Student: The target is a DUF6457 domain-containing protein from Corynebacterium: MSDKKNTDAEITSAHAWLEAVSAEFDADPQFIRSLTRELLDLTKHVAHGPSRPAAPLTAFLVGVAAGKKLSGEESTEEAATATREKIDAVEALLTRYQGGAHRTNEEQNS

The starting nanobody, numbered sequentially along its chain, is: QVQLQESGGGLVQPGGSLRLSCAASGRIDDSAKMSWFRQAPGKEREFVAVAIWRSGRIFYADSVQGRFTVSRDDAKNTVYLQMNSLKPEDTAVYYCAISAKDDDGDYYLYWGQGTQVTVSS

Predicted structure:
């Protein structure tokens, strides 16, 4: 990703922090770097939909579910791909949950 | 601002096929999810399918798995629901919905007006 969003300083700080976290676990920082956009989008969907406090907890559950499917022999890209599959499954669940939990149609035209 | 318009509903015999369309006006970014729901008289609205825009993955409700297929035409900003092997219990108003992020990063949920599908002899 290029160096630019409206919050470039905050994104730069996030990358630096996540590199430090990755180093603490002997993990390749490219793993979380490659998933950052998808995870941020997921947490915004959860916070806007069912619950704001559930947003980080959902991301945690995604990590656990993805980790259970990894043998440890995967390349960083393979691990990221497997994790994206879990993210997509939760995005589909959110759609089912929101439709079943009934949302007001007035939000279409706020 | 996204607006959705469904079309393609109608009356069809059991075992028949129908293709629904959902045309979106406005820009759809990679974070979008586009979905189909249906609501039969006297019942709660029911999930049918969702397409994850970024990955292209599509998820289906168990009741339609193997009979319904979602596809998309990015040039026309249109999503299709191909419905095969239709049964009377598929009778419902079918709605298209989209969850999309605007330029400010806020998420909006938009619904179409619905199109009636009736499966009857």

All structures and binding verdicts here come from computation, not experiment.

How does R57I, in the binder's CDR2, alter recognition of the target?

Tutor: Predicted recognition worsens sharply. R57 lies against the target's E85 and D88, forming a salt bridge with D88. Isoleucine yields no reliable pose, suggesting that this acidic patch favors a positive partner. The starting design remains the parent, our best so far.

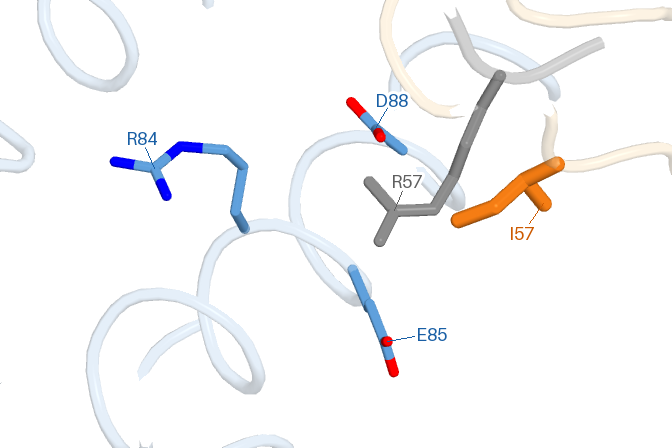
R57I near target R84, E85 and D88, with the old side chain gray, the new one orange and target residues blue. In every panel, a dashed line is a polar contact in that particular model; the text goes by what most predictions agree on, which may be fewer bonds.

Student: Is S55L, also in CDR2, worth synthesizing for tighter binding?

Tutor: No, it is predicted to bind far worse. S55 hydrogen-bonds to the target's D88, which leucine's side chain cannot do, and the complex becomes uncertain.

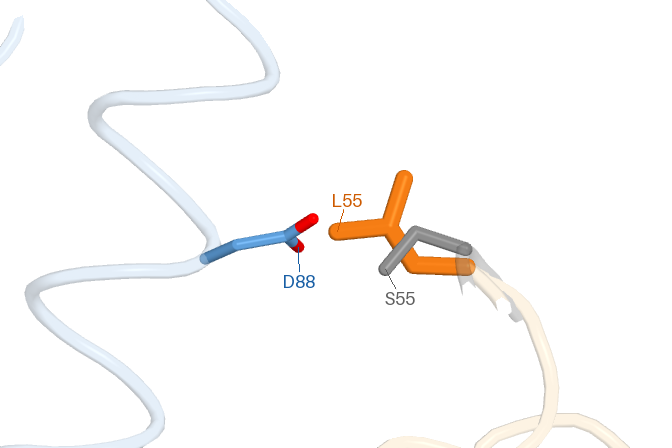
S55L laid onto the parent's pose, beside target D88.

Student: Is S55V a neutral change?

Tutor: No, it is predicted to be highly detrimental, again with no dependable pose. Valine is smaller than leucine but also lacks a hydroxyl, so the lost bond to target D88 plausibly explains both results. S55 stays.

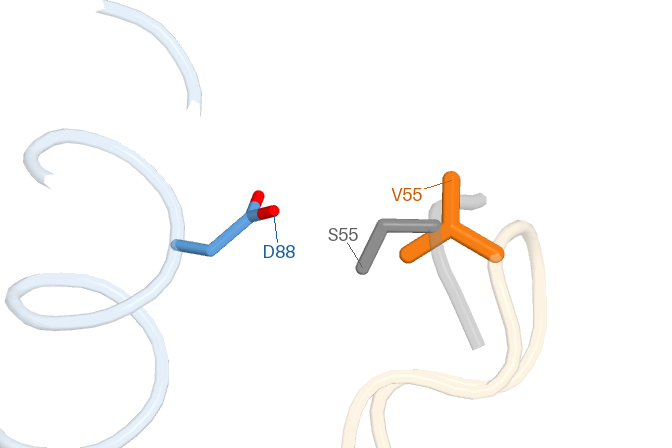
S55V beside target D88.

Student: Assume S99N and Y107W are introduced in CDR3. Does binding drop?

Tutor: No, it is predicted to rise. S99 has no stable contact, whereas asparagine's longer amide side chain hydrogen-bonds to the target's T95 and Q98. W107 keeps tyrosine's contacts with target K44 and H45 but loses H48. The new bonds may help, though the replacements' effects cannot be separated. This becomes the parent.

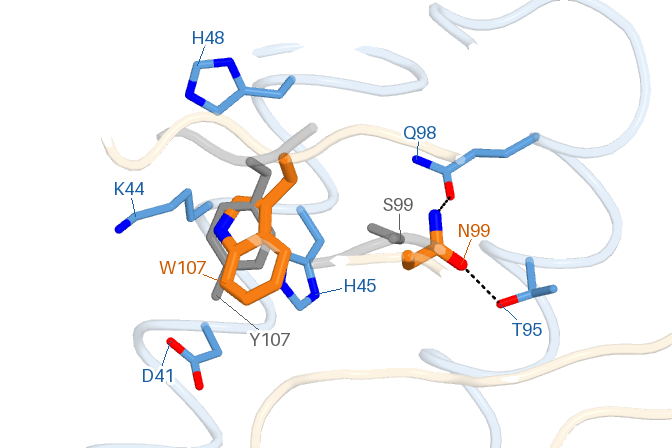
Y107W and S99N with target D41, K44, H45, H48, T95 and Q98.

Student: What would you expect from F59Y in CDR2 with G105A and Y110F in CDR3?

Tutor: Binding is expected to weaken, so the parent stays. Y59 keeps phenylalanine's contacts with target D88, A89 and A92 and adds hydrogen bonds to the backbone of E85 and A89. Neither A105 nor F110 makes steady contact. The pose shifts and binder W107 leaves target H45, but the contacts do not clearly explain the decline.

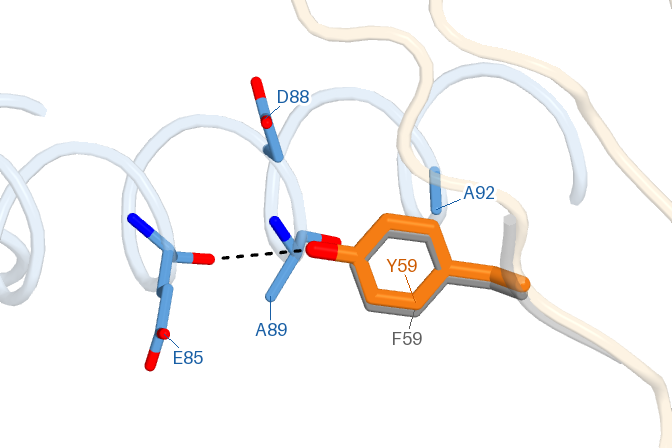
F59Y with target E85, D88, A89 and A92.

Student: How do V50S in CDR2 and Y108L in CDR3 alter recognition?

Tutor: Predicted recognition becomes much worse, with no reliable pose. V50 rests against the target's A92 and T95, while Y108 only grazes target Q108. Losing valine's nonpolar contact is the likelier cause, though this pair cannot establish that.

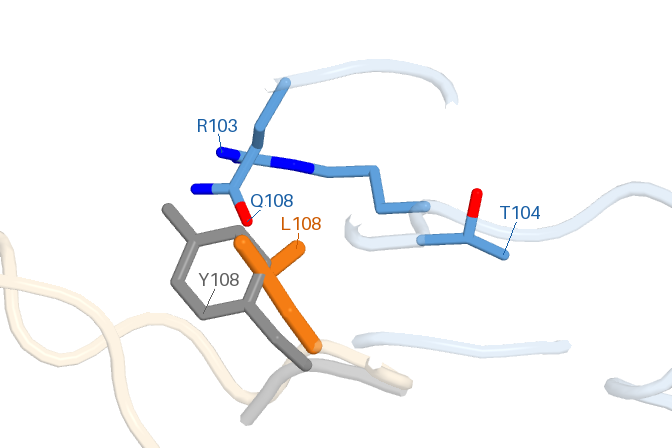
Y108L laid onto the parent's pose, near target R103, T104 and Q108.

Student: Is V50S worth making alongside S31D in CDR1 and D106Y in CDR3?

Tutor: No, predicted binding is again far worse and the pose uncertain. In the parent, S31 only brushes target D41 and H45, and D106 brushes H48. V50S, common to both rounds, is suspect, although an aspartate near target D41 could also hurt.

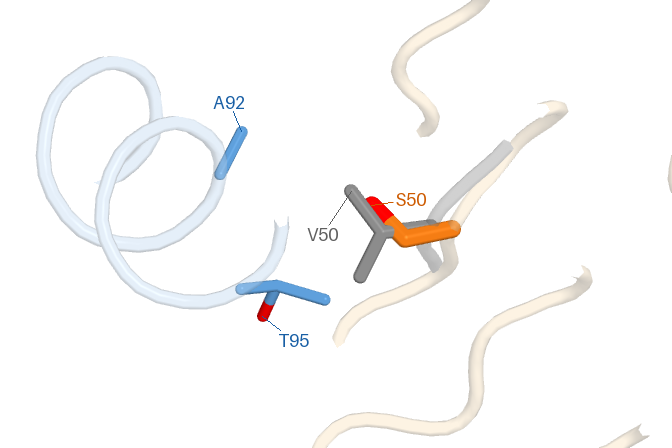
V50S laid onto the parent's pose, beside target A92 and T95.

Student: Is V50Q alone neutral?

Tutor: No, it is predicted to be strongly detrimental. Glutamine hydrogen-bonds to target R96 and the backbone of A92, but loses valine's contact with T95. The pose shifts, and binder K33 trades its bonds to target E91 and T95 for a salt bridge with D88. Taken with the serine variants, this suggests the spot suits a compact nonpolar residue. V50 stays.

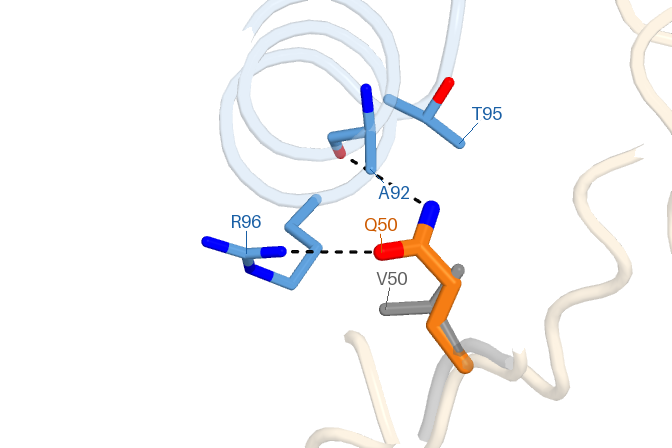
V50Q with target A92, T95 and R96, the parent laid onto the new pose.

Student: Assume R57Y comes with G105A and L109S in CDR3. Does binding drop?

Tutor: Yes, it is predicted to drop, so none is kept. Y57 lies against target D88, A89 and A92 but cannot form arginine's salt bridge. A105's backbone bonds to target K44, and position 109 moves from target Q98 to T104. As the pose shifts, binder R54 also loses its salt bridge with target D41. The missing charge at 57 may contribute, as with isoleucine.

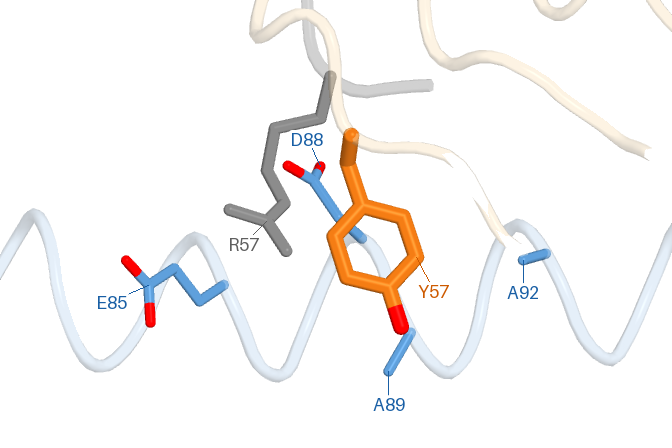
R57Y with target E85, D88, A89 and A92.

Student: What should F59G with L109Q do to binding strength?

Tutor: They are predicted to weaken it greatly, and no convincing pose emerges. Glycine removes the ring covering target D88, A89 and A92, while glutamine replaces the leucine resting on target Q98. Either loss could matter, so the parent stands.

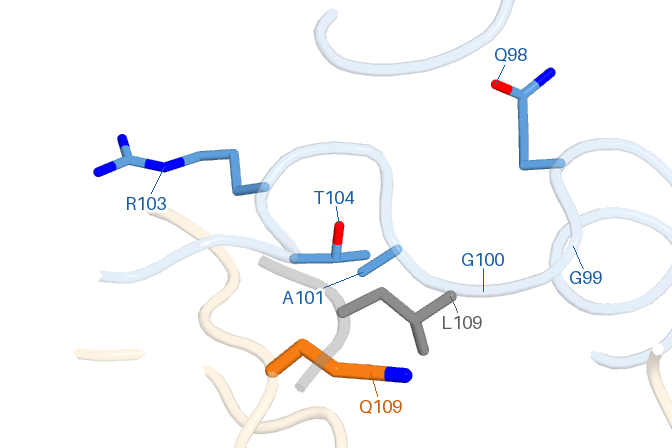
L109Q near target Q98, G99, G100, A101, R103 and T104.

Student: How do K101D, D106N and Y108P, all in CDR3, alter recognition?

Tutor: Predicted recognition improves. K101 has no steady contact in the parent, whereas aspartate forms a salt bridge with the target's K44. N106 still only skims target H48, and P108 brushes Q98 instead of Q108. The pose shifts, and binder W107's backbone bonds to target Q98. Charge pairing is a plausible contributor, but no replacement is isolated. All three enter the new parent.

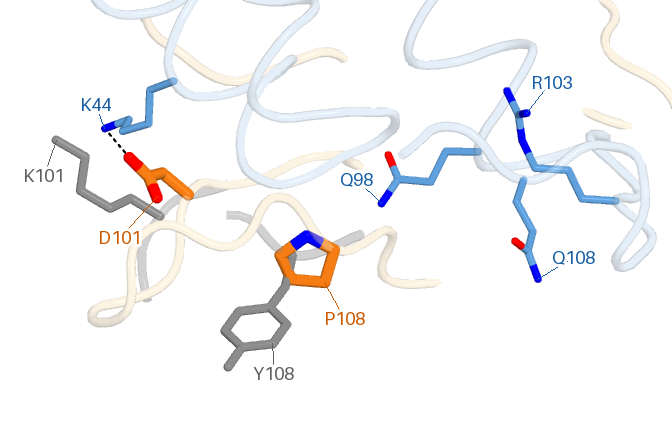
K101D and Y108P with target K44, Q98, R103 and Q108.

Student: Is D29S, in CDR1, worth synthesizing?

Tutor: Probably not; predicted binding is about the same. Neither residue contacts the target consistently, so D29 stays.

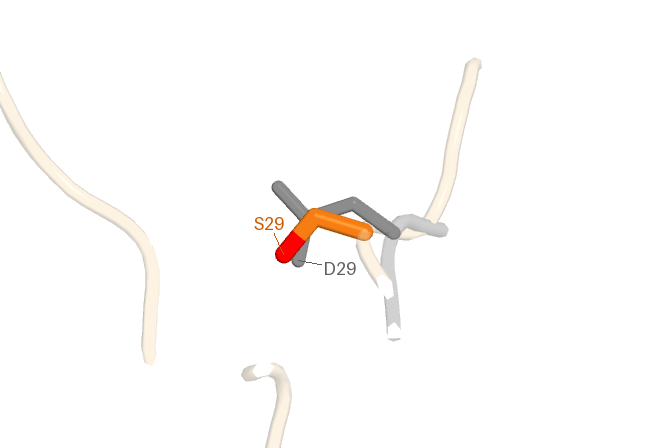
D29S, with no target residue close enough to draw.

Student: Are D30N and S35T, in CDR1, neutral together?

Tutor: No, they are predicted to be very detrimental and are dropped. Uncharged N30 loses aspartate's salt bridge with target R37. T35 presses against target T95, which serine only grazes, and binder N99 loses its bond to T95. Hydrogen bonds from binder R45 to target G99 and binder W107 to target Q98 also disappear. Crowding near T95, the lost charge, or both could be responsible.

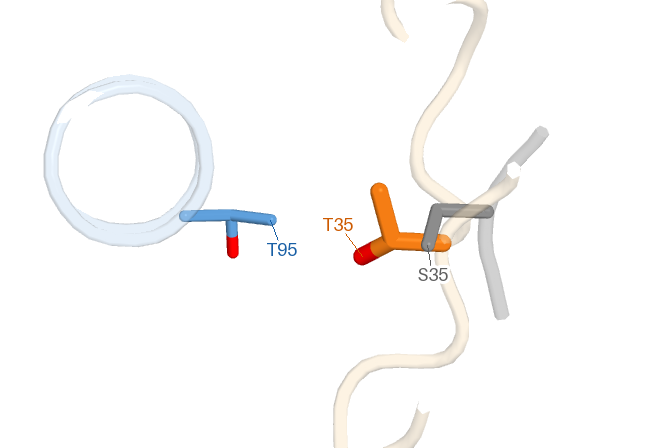
S35T beside target T95.

Student: Assume K33L in CDR1 is combined with L109R. Does binding drop?

Tutor: Yes, it is predicted to drop. K33 forms a salt bridge with target E91 and hydrogen-bonds to its backbone and to T95; leucine merely rests against E91. R109 loses leucine's contact with target Q98, and in the shifted pose binder N99 loses its bond to Q98 too. Either replacement could be at fault, and the parent stays.

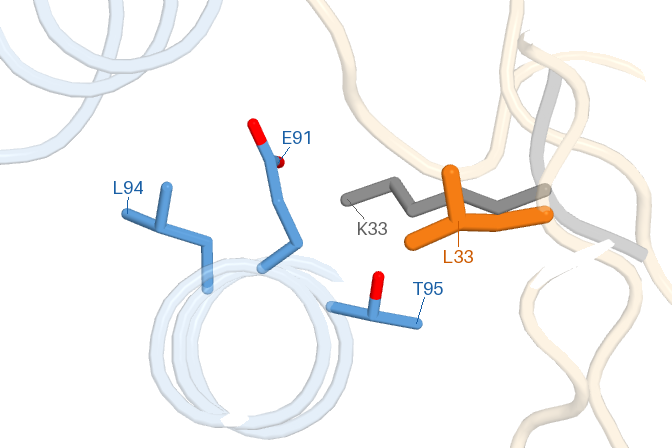
K33L with target E91, L94 and T95.

Student: What do you expect from S31T with P108I?

Tutor: Little change in predicted binding. Positions 31 and 108 remain peripheral, with T31 brushing target D41 and H45 and I108 brushing Q98. Binder W107 gains contact with target H48 without a clear predicted benefit, so neither is kept.

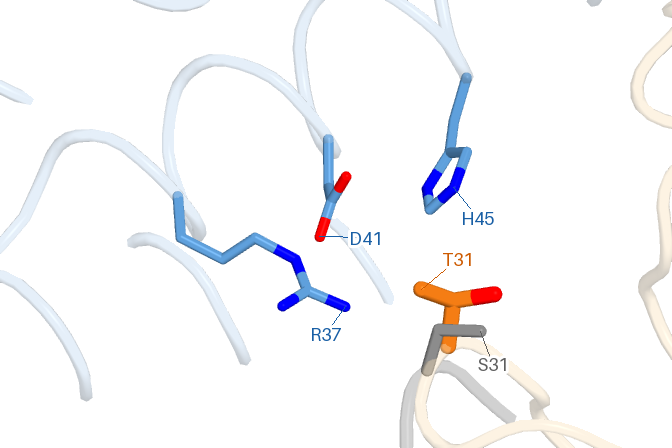
S31T near target R37, D41 and H45.

Student: How does K33A alter recognition?

Tutor: Predicted recognition improves, making this the parent. Alanine gives up lysine's bonds to target E91 and T95, only grazing T95, and binder D30 loses its salt bridge with target R37. However, binder W107 now reaches target E91, while the binder's framework residues E44 and R45 engage target A101. A small side chain may leave room for tryptophan that lysine and leucine do not.

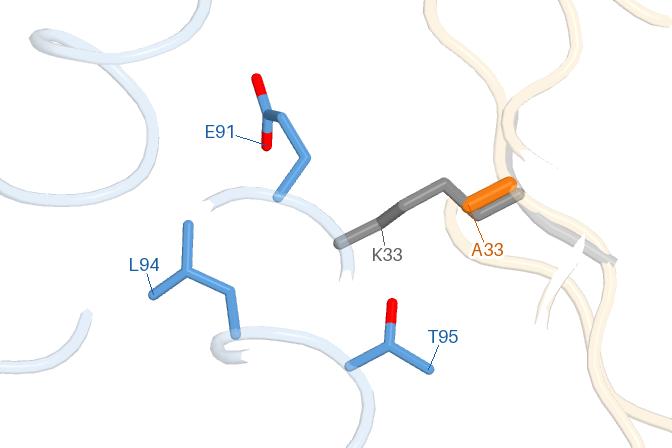
K33A with target E91, L94 and T95.

Student: Is A33K with N106D and W107Y worth synthesizing?

Tutor: No, it is predicted to bind worse. K33 regains its bonds to target E91 and T95, and D106 hydrogen-bonds to H48, which asparagine only skims. But Y107 keeps just target H45, losing tryptophan's contacts with E91 and L94 and its backbone bond to Q98. This fits the previous round, although it does not isolate tryptophan's contribution.

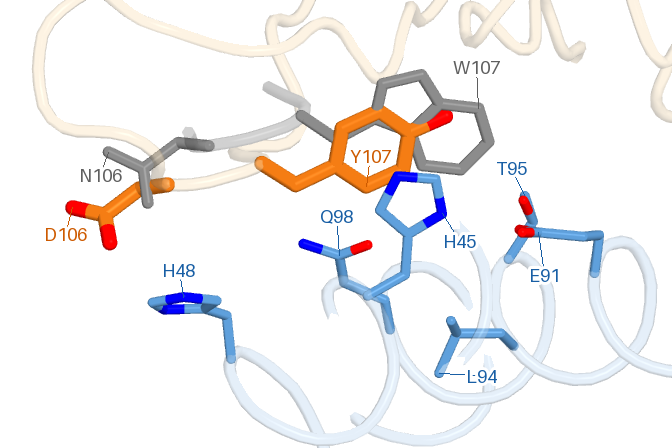
W107Y and N106D with target H45, H48, E91, L94, T95 and Q98.

Student: Which design is best overall?

Tutor: The one carrying K33A, S99N, K101D, D106N, Y107W and Y108P. It is predicted to bind far better than the start, with a confidently modelled interface.

Its sequence is: QVQLQESGGGLVQPGGSLRLSCAASGRIDDSAAMSWFRQAPGKEREFVAVAIWRSGRIFYADSVQGRFTVSRDDAKNTVYLQMNSLKPEDTAVYYCAINADDDDGNWPLYWGQGTQVTVSS

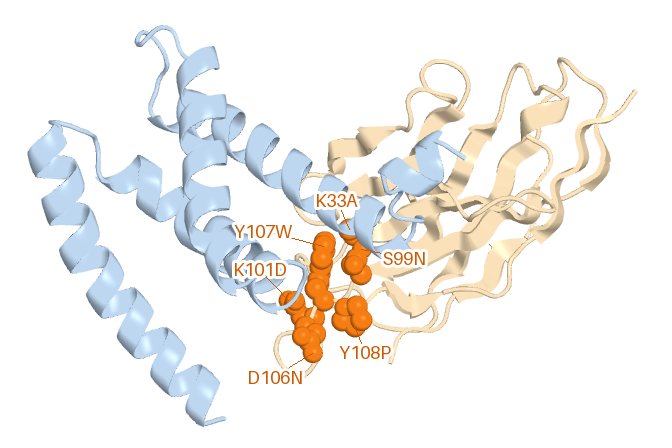
The final complex, with the target pale blue, the binder pale orange and side chains that differ from the start as orange spheres.

Student: What does this target want from a binder?

Tutor: The predictions favor a CDR2 matched to the target's helix from E85 to T95: positive R57 for E85 and D88, a small hydrogen-bond donor at 55 for D88, and compact nonpolar V50 against A92 and T95. Binder I52 and aromatic F59 cover the same helix, and R54 pairs with target D41.

In CDR3, with evidence only from combined replacements, they favor an amide at 99 for target T95 and Q98, an acid at 101 for K44, a broad ring at 107 spanning H45, E91 and L94, and leucine at 109 against Q98. A small residue at 33 seems to accommodate that ring. The binder's framework F37, E44, R45, F47 and W111 add contacts between target T95 and A101.

The predictions argue against removing the charge at 57, putting nonpolar residues at 55 or polar ones at 50, and, less certainly, stripping the ring from 59 or pairing D30N with S35T. Extra polar bonds are no guarantee either: V50Q adds some and lowers predicted binding, while K33A removes some and raises it.